# Mutating an antibody against a divalent cation tolerance protein

The target is a divalent cation tolerance protein from Streptomycetaceae: MSDEARILTVLTTTDDEAKARELAAGAIRQRVAACAQISAPVTSVYRWEGEVQSDPEWQVLFKTGEARYDDLEAYIRQAHDYDVPEIIATRVVRGGADYLAWVVEETSAPGT

The starting antibody Fv, with heavy (H:) and light (L:) chains each numbered sequentially: VH: EVQLVESGGGLVQPGGSLRLSCAASGFTFSDYAMHWVRQAPGKGLEWVAATSVEFDRTTYADSVKGRFTISADTSKNTAYLQMNSLRAEDTAVYYCARSFNFTLPNFDYWGQGTLVTVSS VL: DIQMTQSPSSLSASVGDRVTITCRASQSVRKAVAWYQQKPGKAPKLLIYSSTTLQSGVPSRFSGSRSGTDFTLTISSLQPEDFATYYCQQYRDGVTFGQGTKVEIK

The two are predicted to dock like this:
């Protein structure tokens, strides 16, 4: 199979559900992702300034073509208020052919 | 291109009411949050209210909560500010502005403003 | 509410000068700061957002920087069209503007 059919899942997090919804919606409208899934709240446990923190966050999982990753990352950085937002991509090694084709189609540039 | 045109300003007595309109063109109206920002004569900028049609939400500055109502009509590409129980301190030029994000708004386009004067 | 304390309130400068305007946030706003230019009788115009990102169509002599809760707008070489009032704005939690800095011709 050609590398042109590669799909990524891209994960980010934010500290507010409304921010997560707007981040997701904007990515779809700009066609830098085909869809986004927003989690129920998760508990993020991490070290900050020497102390362990425990805070609610919302995960946003995008599906996009690998060719759009740089545009999706740039969009997330612009739309996110975190100084260092979590942006982690995972390659989809197998999936339903119709679904993967739909992801490529929805992340293609408008028009011809 | 992108245009925002405010109207409806004028002179009103304290306790009166006035409705401002912001006619939008040159963009997909429902993709943006619409805001009102005011500027008292010789003073700085004060954010007043926002509405997001996409997320069906409104927010207000504390100074206007309960007195002002922001709304939008997507069929007319128009945002509104209904101002009730007006006070002298509401005297200002009222700008409409748009933001791509509702929860993290910065304002890339503004209208020309419409003057509201609240005076006895 | 998050307060934005802008300084100076006014300054006089000559064409070609480097101009620096600062804003201090009363608490963390992360990078969520924008800068606007407003000329008399006109609406504000967006210059910078996300603390450092130049809005499309804005000349490269404008730049933004951040150090913690301190934000700076810099005009590297002042031009005649840059005489205006400048506002910072936080948008991390609600919307708050600084009180403005008037840049006048010397």
């Amino acid at each position: 199979m050609s590398d042109e059919a590669r799909i990524l899942t891209v994960l980010t997090t934010t500290d507010d559900e409304a921010k997560a919804r707007e981040l997701a919606a904007g990515a779809i409208r700009q066609r830098v992702a085909a869809c986004a899934q927003i989690s129920a709240p998760v508990t993020s446990v991490y070290r900050w300034e020497g102390e362990v923190q425990s805070d609610p966050e919302w995960q946003v999982l995008f599906k996009t073509g690998e060719a759009r990753y740089d545009d999706l990352e740039a969009y997330i950085r612009q739309a996110h208020d975190y100084d260092v937002p979590e942006i982690i991509a995972t390659r989809v090694v197998r999936g339903g052919a119709d679904y993967l084709a739909w992801v490529v189609e929805e992340t293609s540039a408008p028009g011809t | 291109e992108v245009q925002l045109v405010e109207s409806g300003g004028g002179l009103v007595q304290p306790g009166g009411s006035l409705r401002l309109s912001c006619a939008a063109s040159g963009f997909t109206f429902s993709d943006y949050a619409m805001h009102w920002v005011r500027q008292a004569p010789g003073k700085g900028l004060e954010w007043v209210a926002a509405t997001s049609v996409e997320f069906d939400r409104t927010t207000y500055a504390d100074s206007v909560k309960g007195r002002f109502t922001i709304s939008a009509d997507t069929s007319k590409n128009t945002a509104y500010l209904q101002m009730n129980s007006l006070r002298a301190e509401d005297t200002a030029v009222y700008y409409c502005a748009r933001s791509f994000n509702f929860t993290l708004p910065n304002f890339d386009y503004w209208g020309q403003g419409t003057l509201v004067t609240v005076s006895s | 509410d998050i307060q934005m304390t802008q300084s100076p309130s006014s300054l006089s400068a000559s064409v070609g000068d480097r101009v620096t305007i600062t804003c201090r946030a009363s608490q963390s706003v992360r990078k969520a700061v924008a800068w606007y230019q407003q000329k008399p009788g006109k609406a504000p115009k967006l210059l910078i957002y996300s603390s450092t990102t130049l809005q499309s169509g804005v000349p490269s002599r404008f730049s933004g920087s951040r150090s913690g809760t301190d934000f700076t707008l810099t005009i590297s070489s002042l031009q005649p069209e840059d005489f205006a009032t400048y506002y910072c704005q936080q948008y991390r939690d609600g919307v708050t503007f600084g009180q403005g800095t008037k840049v006048e011709i010397k």

Every structure and binding effect here is a computed prediction, and none has been measured.

1. Q: Verdict on H:phenylalanine 55 to lysine with H:phenylalanine 102 to asparagine? A: Predicted to be highly detrimental against the reference, our best design so far, here the starting antibody. H:Phe55 in CDR-H2 rests against the target's helical Arg21 and Glu22, while H:Phe102 in CDR-H3 makes a backbone hydrogen bond to Glu22. The variant has no reliable pose. Losing aromatic bulk may matter, but the two mutations cannot be judged separately.

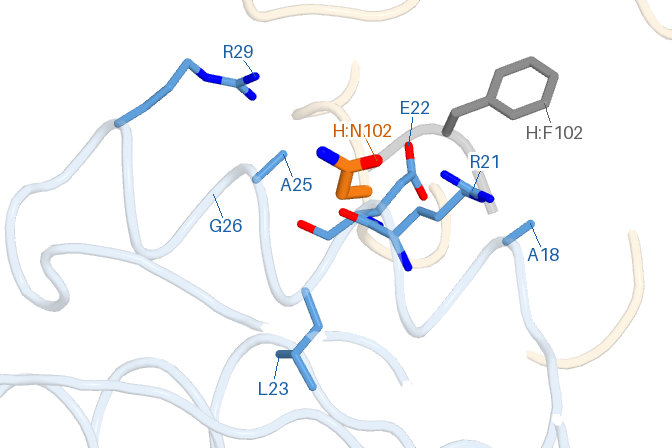
H:Phe102 to asparagine, overlaid on the reference pose near target Arg21 and Glu22, with the old side chain gray, the new one orange and target residues blue. Only one of the repeated predictions is pictured each time, with dashes for its possible hydrogen bonds; the text counts only contacts that most of the models share.

2. Q: Does binding go down after H:glutamate 54 to asparagine? A: Yes, it is predicted to fall sharply. H:Glu54 in CDR-H2 forms a salt bridge with target Arg29, and without it no convincing complex emerges. Asparagine is shorter and neutral, so this spot probably needs glutamate's charge, its reach or both.

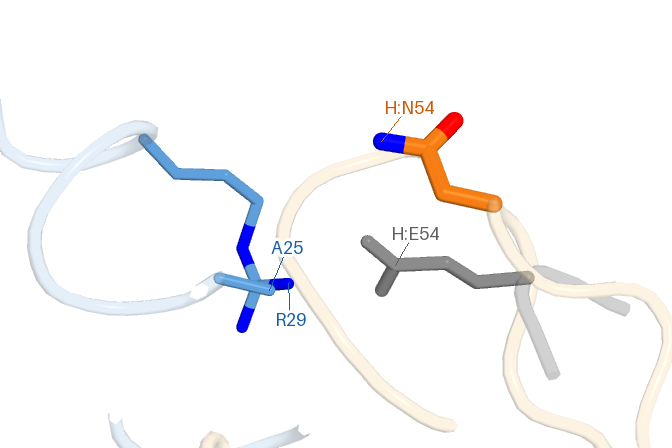
H:Glu54 to asparagine, beside target Ala25 and Arg29.

3. Q: What do H:phenylalanine 100 to tryptophan and H:asparagine 101 to arginine do to complex formation? A: It is predicted to be strongly disfavoured. H:Phe100 lies against target Gly26 and Gln30, and H:Asn101 only grazes Glu22 and Ala79. Both replacements are larger and may crowd CDR-H3 against the helix, though the variant's placement is too uncertain to tell.

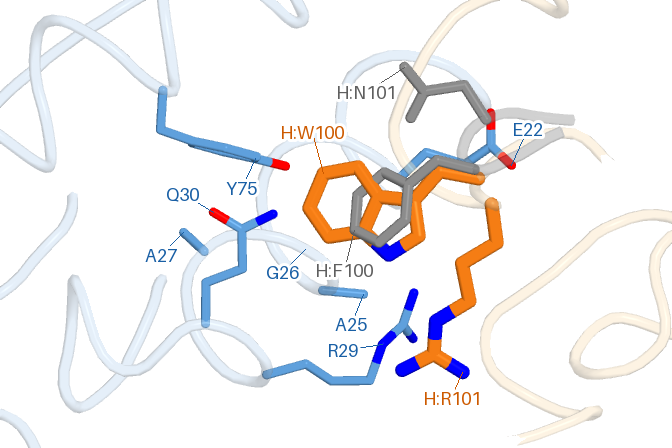
H:Phe100 to tryptophan and H:Asn101 to arginine, overlaid on the reference pose near target Glu22, Gly26 and Gln30.

4. Q: Does the L:tyrosine 49 to tryptophan variant bind less well than the reference? A: No, about as well in the prediction. The framework residue L:Tyr49 both touches target Gln78 and hydrogen-bonds to it. Tryptophan keeps the touch and drops the bond, which suggests the bond adds little. The reference stays.

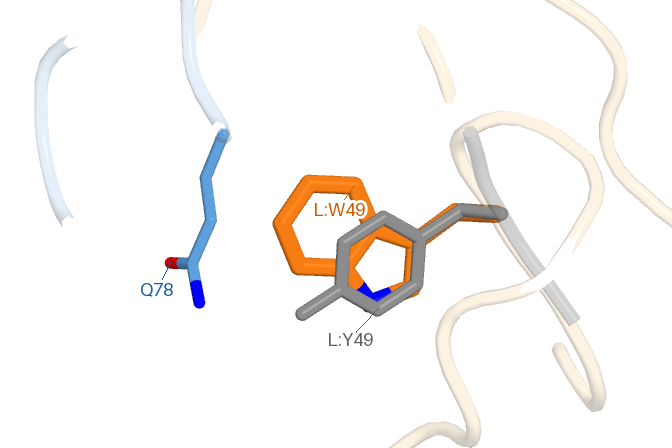
L:Tyr49 to tryptophan, beside target Gln78.

5. Q: Is L:arginine 92 to tryptophan tolerated without loss of affinity? A: No, predicted affinity drops steeply. L:Arg92 in CDR-L3 sits near target Lys19, so removing its positive charge might seem helpful, yet the variant finds no dependable pose. The contacts don't explain this result.

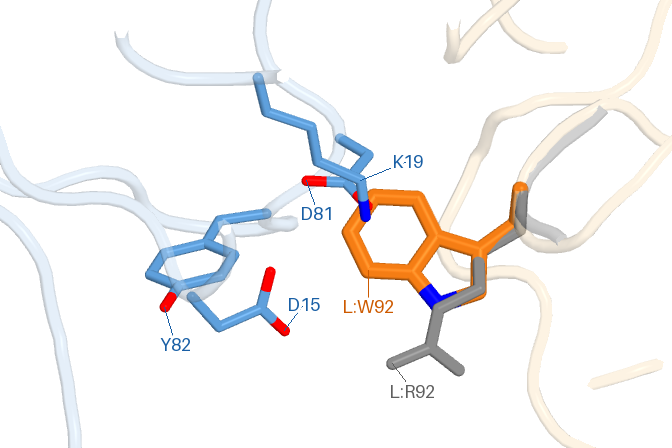
L:Arg92 to tryptophan, overlaid on the reference pose near target Asp15, Lys19 and Asp81.

6. Q: After L:lysine 31 to asparagine, does the antibody bind more or less avidly? A: Less avidly, the prediction says. L:Lys31 in CDR-L1 hydrogen-bonds to the backbone of target Arg77 and leans on Asp81. The variant's pose is uncertain, but asparagine is plausibly too short to reach that backbone, and it removes a positive charge beside an acidic loop.

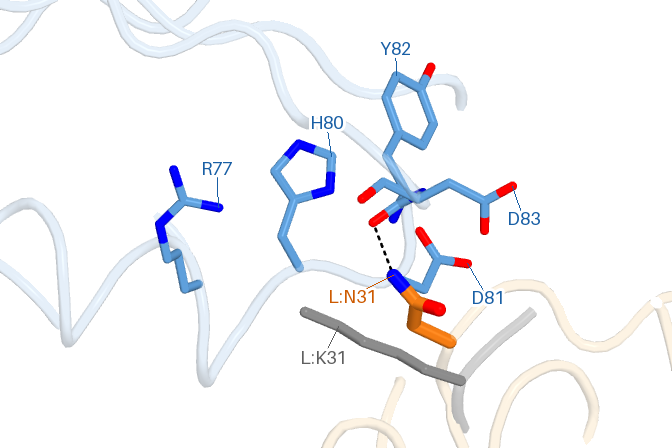
L:Lys31 to asparagine, near target Arg77, Asp81 and Asp83.

7. Q: Verdict on L:arginine 30 to valine? A: Severely detrimental, as modelled. L:Arg30 in CDR-L1 forms salt bridges with target Asp15 and Asp81 and nestles against Asp81 and Tyr82, despite the like charge of Lys19 nearby. Small, neutral valine cannot pair with those aspartates, which likely explains why no clear binding mode survives.

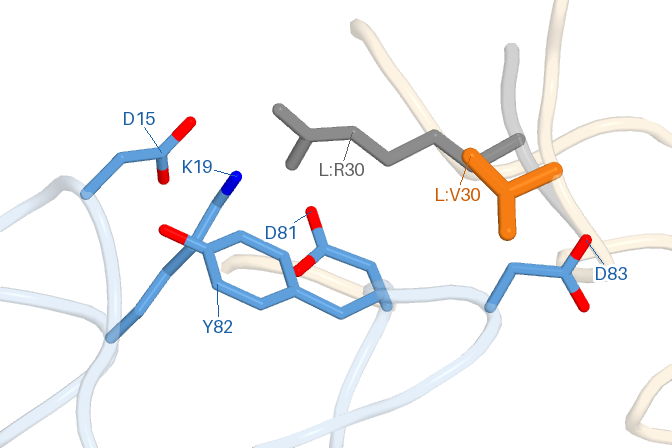
L:Arg30 to valine, near target Asp15, Asp81 and Tyr82.

8. Q: Does binding go down after H:aspartate 31 to glycine? A: No, predicted binding stays about level. H:Asp31 in CDR-H1 meets target Arg29 through a salt bridge, packing and a backbone hydrogen bond. Glycine keeps only the backbone bond, while H:Phe100 gains contact with target Tyr75. This salt bridge looks dispensable, unlike the one from H:Glu54 to the same arginine. The reference is unchanged.

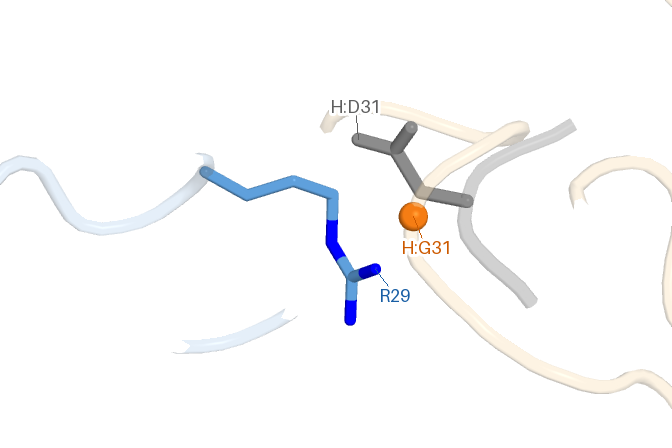
H:Asp31 to glycine, beside target Arg29.

9. Q: What do H:leucine 104 to alanine and L:arginine 30 to tyrosine do to complex formation? A: It is predicted to be heavily disfavoured. H:Leu104 in CDR-H3 fits against target Lys19 and Asp81, and alanine offers much less surface. Tyrosine, like valine, lacks the charge for L:Arg30's salt bridges. No credible pose results, and since replacing that arginine alone is already costly, the leucine's share is unclear.

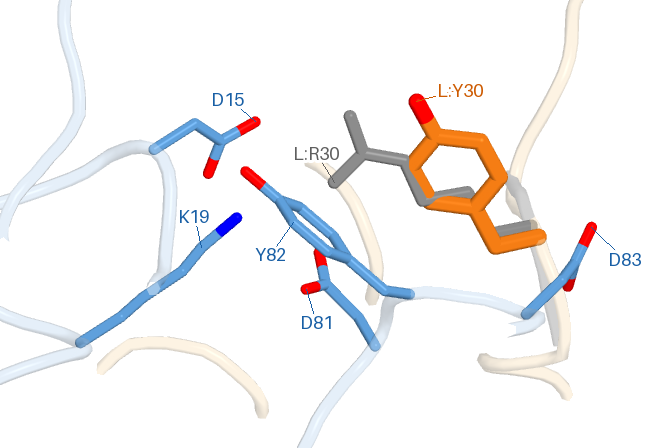
L:Arg30 to tyrosine, overlaid on the reference pose near target Asp15, Asp81 and Tyr82.

10. Q: Does the variant with H:phenylalanine 102 to isoleucine and H:leucine 104 to tryptophan bind less well than the reference? A: Yes, far less well in the model, with no settled pose. Branched isoleucine could disturb the backbone that bonds to target Glu22, or tryptophan could overfill leucine's place by Lys19 and Asp81. Staying hydrophobic is apparently not enough.

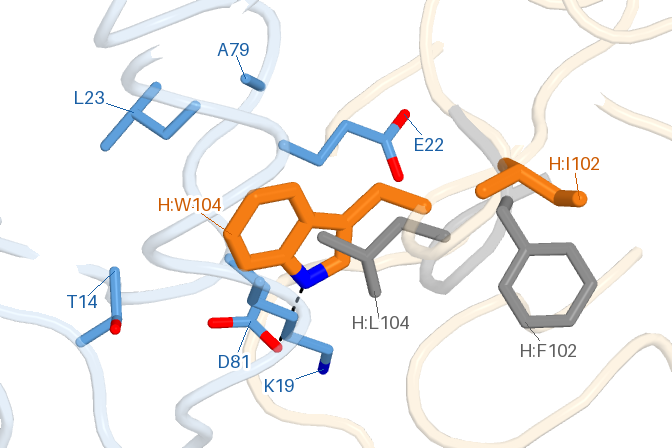
H:Phe102 to isoleucine and H:Leu104 to tryptophan, near target Lys19, Glu22 and Asp81.

11. Q: Are H:phenylalanine 55 to asparagine and H:leucine 104 to phenylalanine tolerated without loss of affinity? A: No, a large loss is predicted. One removes the ring against target Arg21 and Glu22, the other puts a ring by Lys19 and Asp81, and the complex becomes poorly defined. Smaller and larger replacements for H:Leu104 both fare badly, hinting at a snug fit, but each comes with a second mutation.

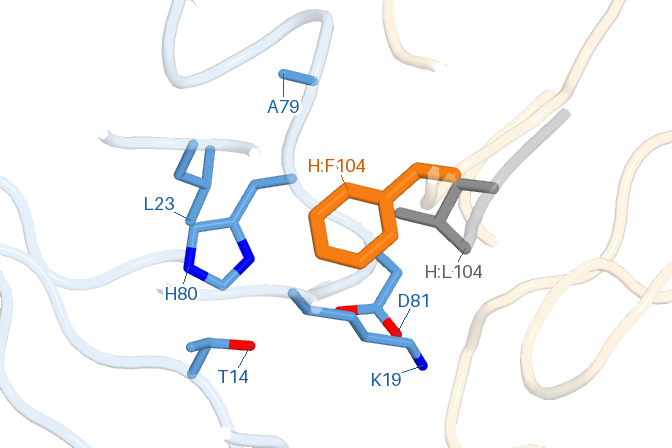
H:Leu104 to phenylalanine, near target Lys19, Leu23 and Asp81.

12. Q: After L:tyrosine 49 to proline, does the antibody bind more or less avidly? A: Apparently neither; predicted binding is about unchanged. Proline gives up tyrosine's hold on target Gln78 and makes no lasting contact of its own. Together with the tryptophan result, this suggests the position contributes little. The reference keeps its tyrosine.

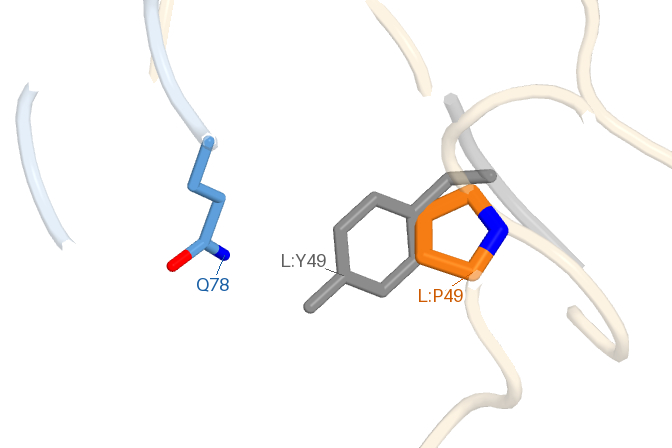
L:Tyr49 to proline, beside target Gln78.

13. Q: Verdict on H:asparagine 101 to alanine? A: Neutral, by prediction. Asparagine merely brushes target Glu22 and Ala79, and alanine brushes only Glu22, so there seems to be little to lose. The starting antibody remains the reference.

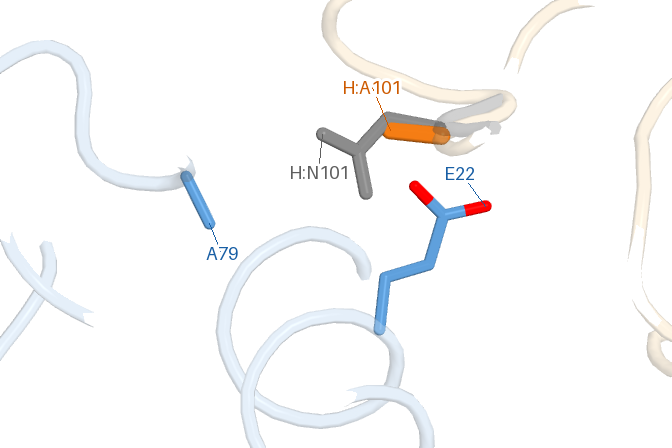
H:Asn101 to alanine, near target Glu22 and Ala79.

14. Q: Does binding go down after H:asparagine 101 to histidine with L:tyrosine 49 to isoleucine? A: No, it is predicted to go up. Where asparagine hardly reaches, H:His101 hydrogen-bonds to target Tyr75 and the Glu22 backbone, and packs against both residues and Ala79. L:Ile49 still touches Gln78, without the hydrogen bond. Elsewhere, H:Phe55 picks up target Ala18, and H:Glu54 comes near the like charge of Glu22. Histidine's compact, polar ring seems well suited here, though neither mutation is tested alone. Both enter the new reference.

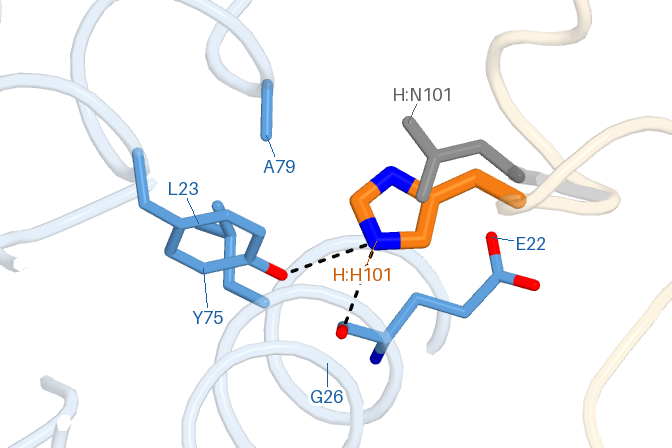
H:Asn101 to histidine, near target Glu22, Tyr75 and Ala79.

15. Q: What do H:histidine 101 to phenylalanine and H:phenylalanine 102 to arginine do to complex formation? A: It is predicted to be strongly disfavoured, with no trustworthy pose. Phenylalanine cannot make histidine's side-chain hydrogen bonds with target Tyr75 and Glu22, and arginine brings charge to the position whose backbone holds Glu22. Either could be responsible, so the reference keeps both residues.

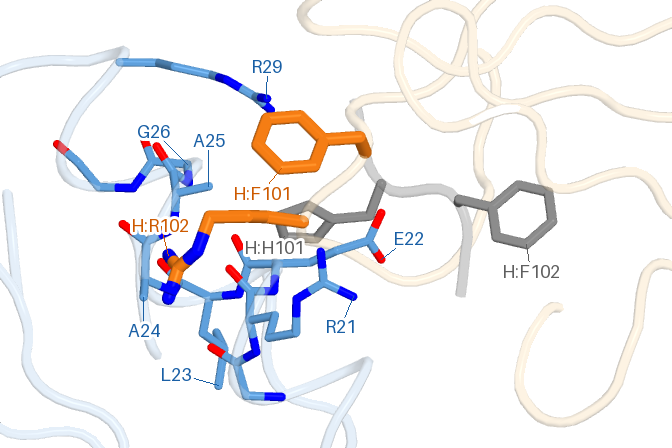
H:His101 to phenylalanine and H:Phe102 to arginine, overlaid on the reference pose near target Arg21, Glu22 and Gly26.

16. Q: Does the H:aspartate 31 to tryptophan variant bind less well than the reference? A: No, it is predicted to bind better. Tryptophan gives up the salt bridge and backbone hydrogen bond to target Arg29 but still lies against it, and H:Glu54 no longer sits close to target Glu22. Aromatic rings pair well with arginine, and since glycine earlier makes little difference, the gain plausibly comes from adding the ring. This variant becomes the reference.

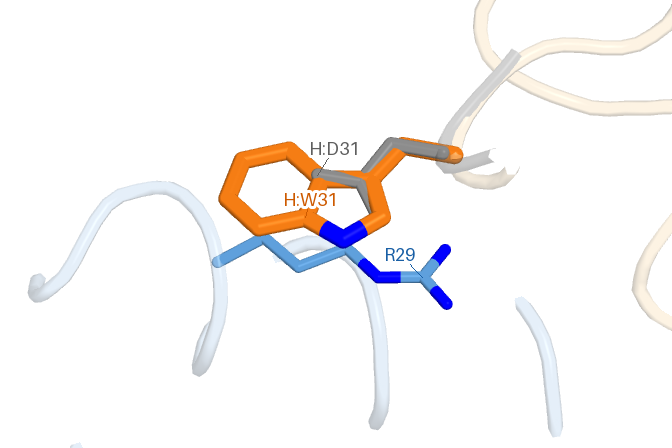
H:Asp31 to tryptophan, beside target Arg29.

17. Q: Is L:alanine 32 to valine tolerated without loss of affinity? A: Yes, and predicted affinity even improves. L:Ala32 in CDR-L1 makes no persistent contact, whereas valine reaches target Asp81. Neighbouring L:Lys31 also gains a hydrogen bond to the backbone of target His80. The extra bulk probably fills a small gap and steadies the loop, and the mutation is kept.

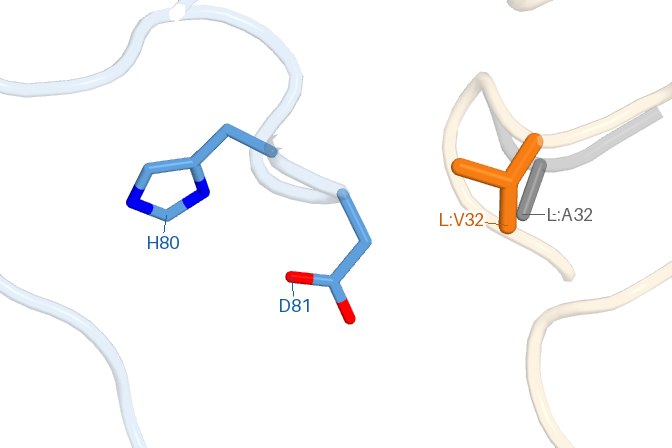
L:Ala32 to valine, near target His80 and Asp81.

The best design overall carries H:Trp31, H:His101, L:Val32 and L:Ile49. It is predicted to bind far better than the start, with moderate confidence in its modelled interface.

Its sequence is: VH: EVQLVESGGGLVQPGGSLRLSCAASGFTFSWYAMHWVRQAPGKGLEWVAATSVEFDRTTYADSVKGRFTISADTSKNTAYLQMNSLRAEDTAVYYCARSFHFTLPNFDYWGQGTLVTVSS VL: DIQMTQSPSSLSASVGDRVTITCRASQSVRKVVAWYQQKPGKAPKLLIISSTTLQSGVPSRFSGSRSGTDFTLTISSLQPEDFATYYCQQYRDGVTFGQGTKVEIK

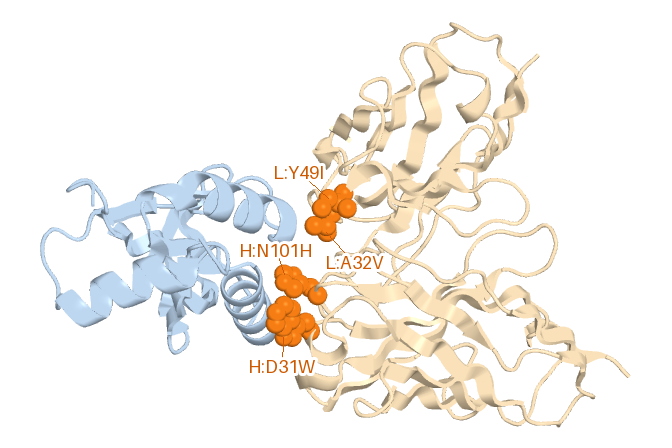
The final complex, with the target pale blue, the antibody pale orange and side chains that differ from the start as orange spheres.

So what does this target want? Along its helix from Ala18 to Gln30, the predictions favour an acid at H:54 and a broad aromatic ring at H:31, both meeting Arg29. Target Glu22 is held by hydrogen bonds from H:Thr103 and the H:Phe102 backbone, and a polar ring at H:101 can link it to target Tyr75. H:Phe55, H:Phe100, H:Phe102 and H:Leu104 look worth keeping, although they are only ever changed in paired mutations.

At the target's acidic patch of Asp15, Asp81 and Asp83, the predictions favour long, positive side chains: L:Arg30 for salt bridges and L:Lys31 for reaching the backbone, with the untested L:Arg66 pairing with Asp83. A modest hydrophobic residue suits L:32, while L:49 accepts very different side chains.

The predictions argue against neutralising H:Glu54, L:Arg30 or L:Lys31, putting tryptophan in place of L:Arg92, or changing two of the CDR-H3 contact residues at once.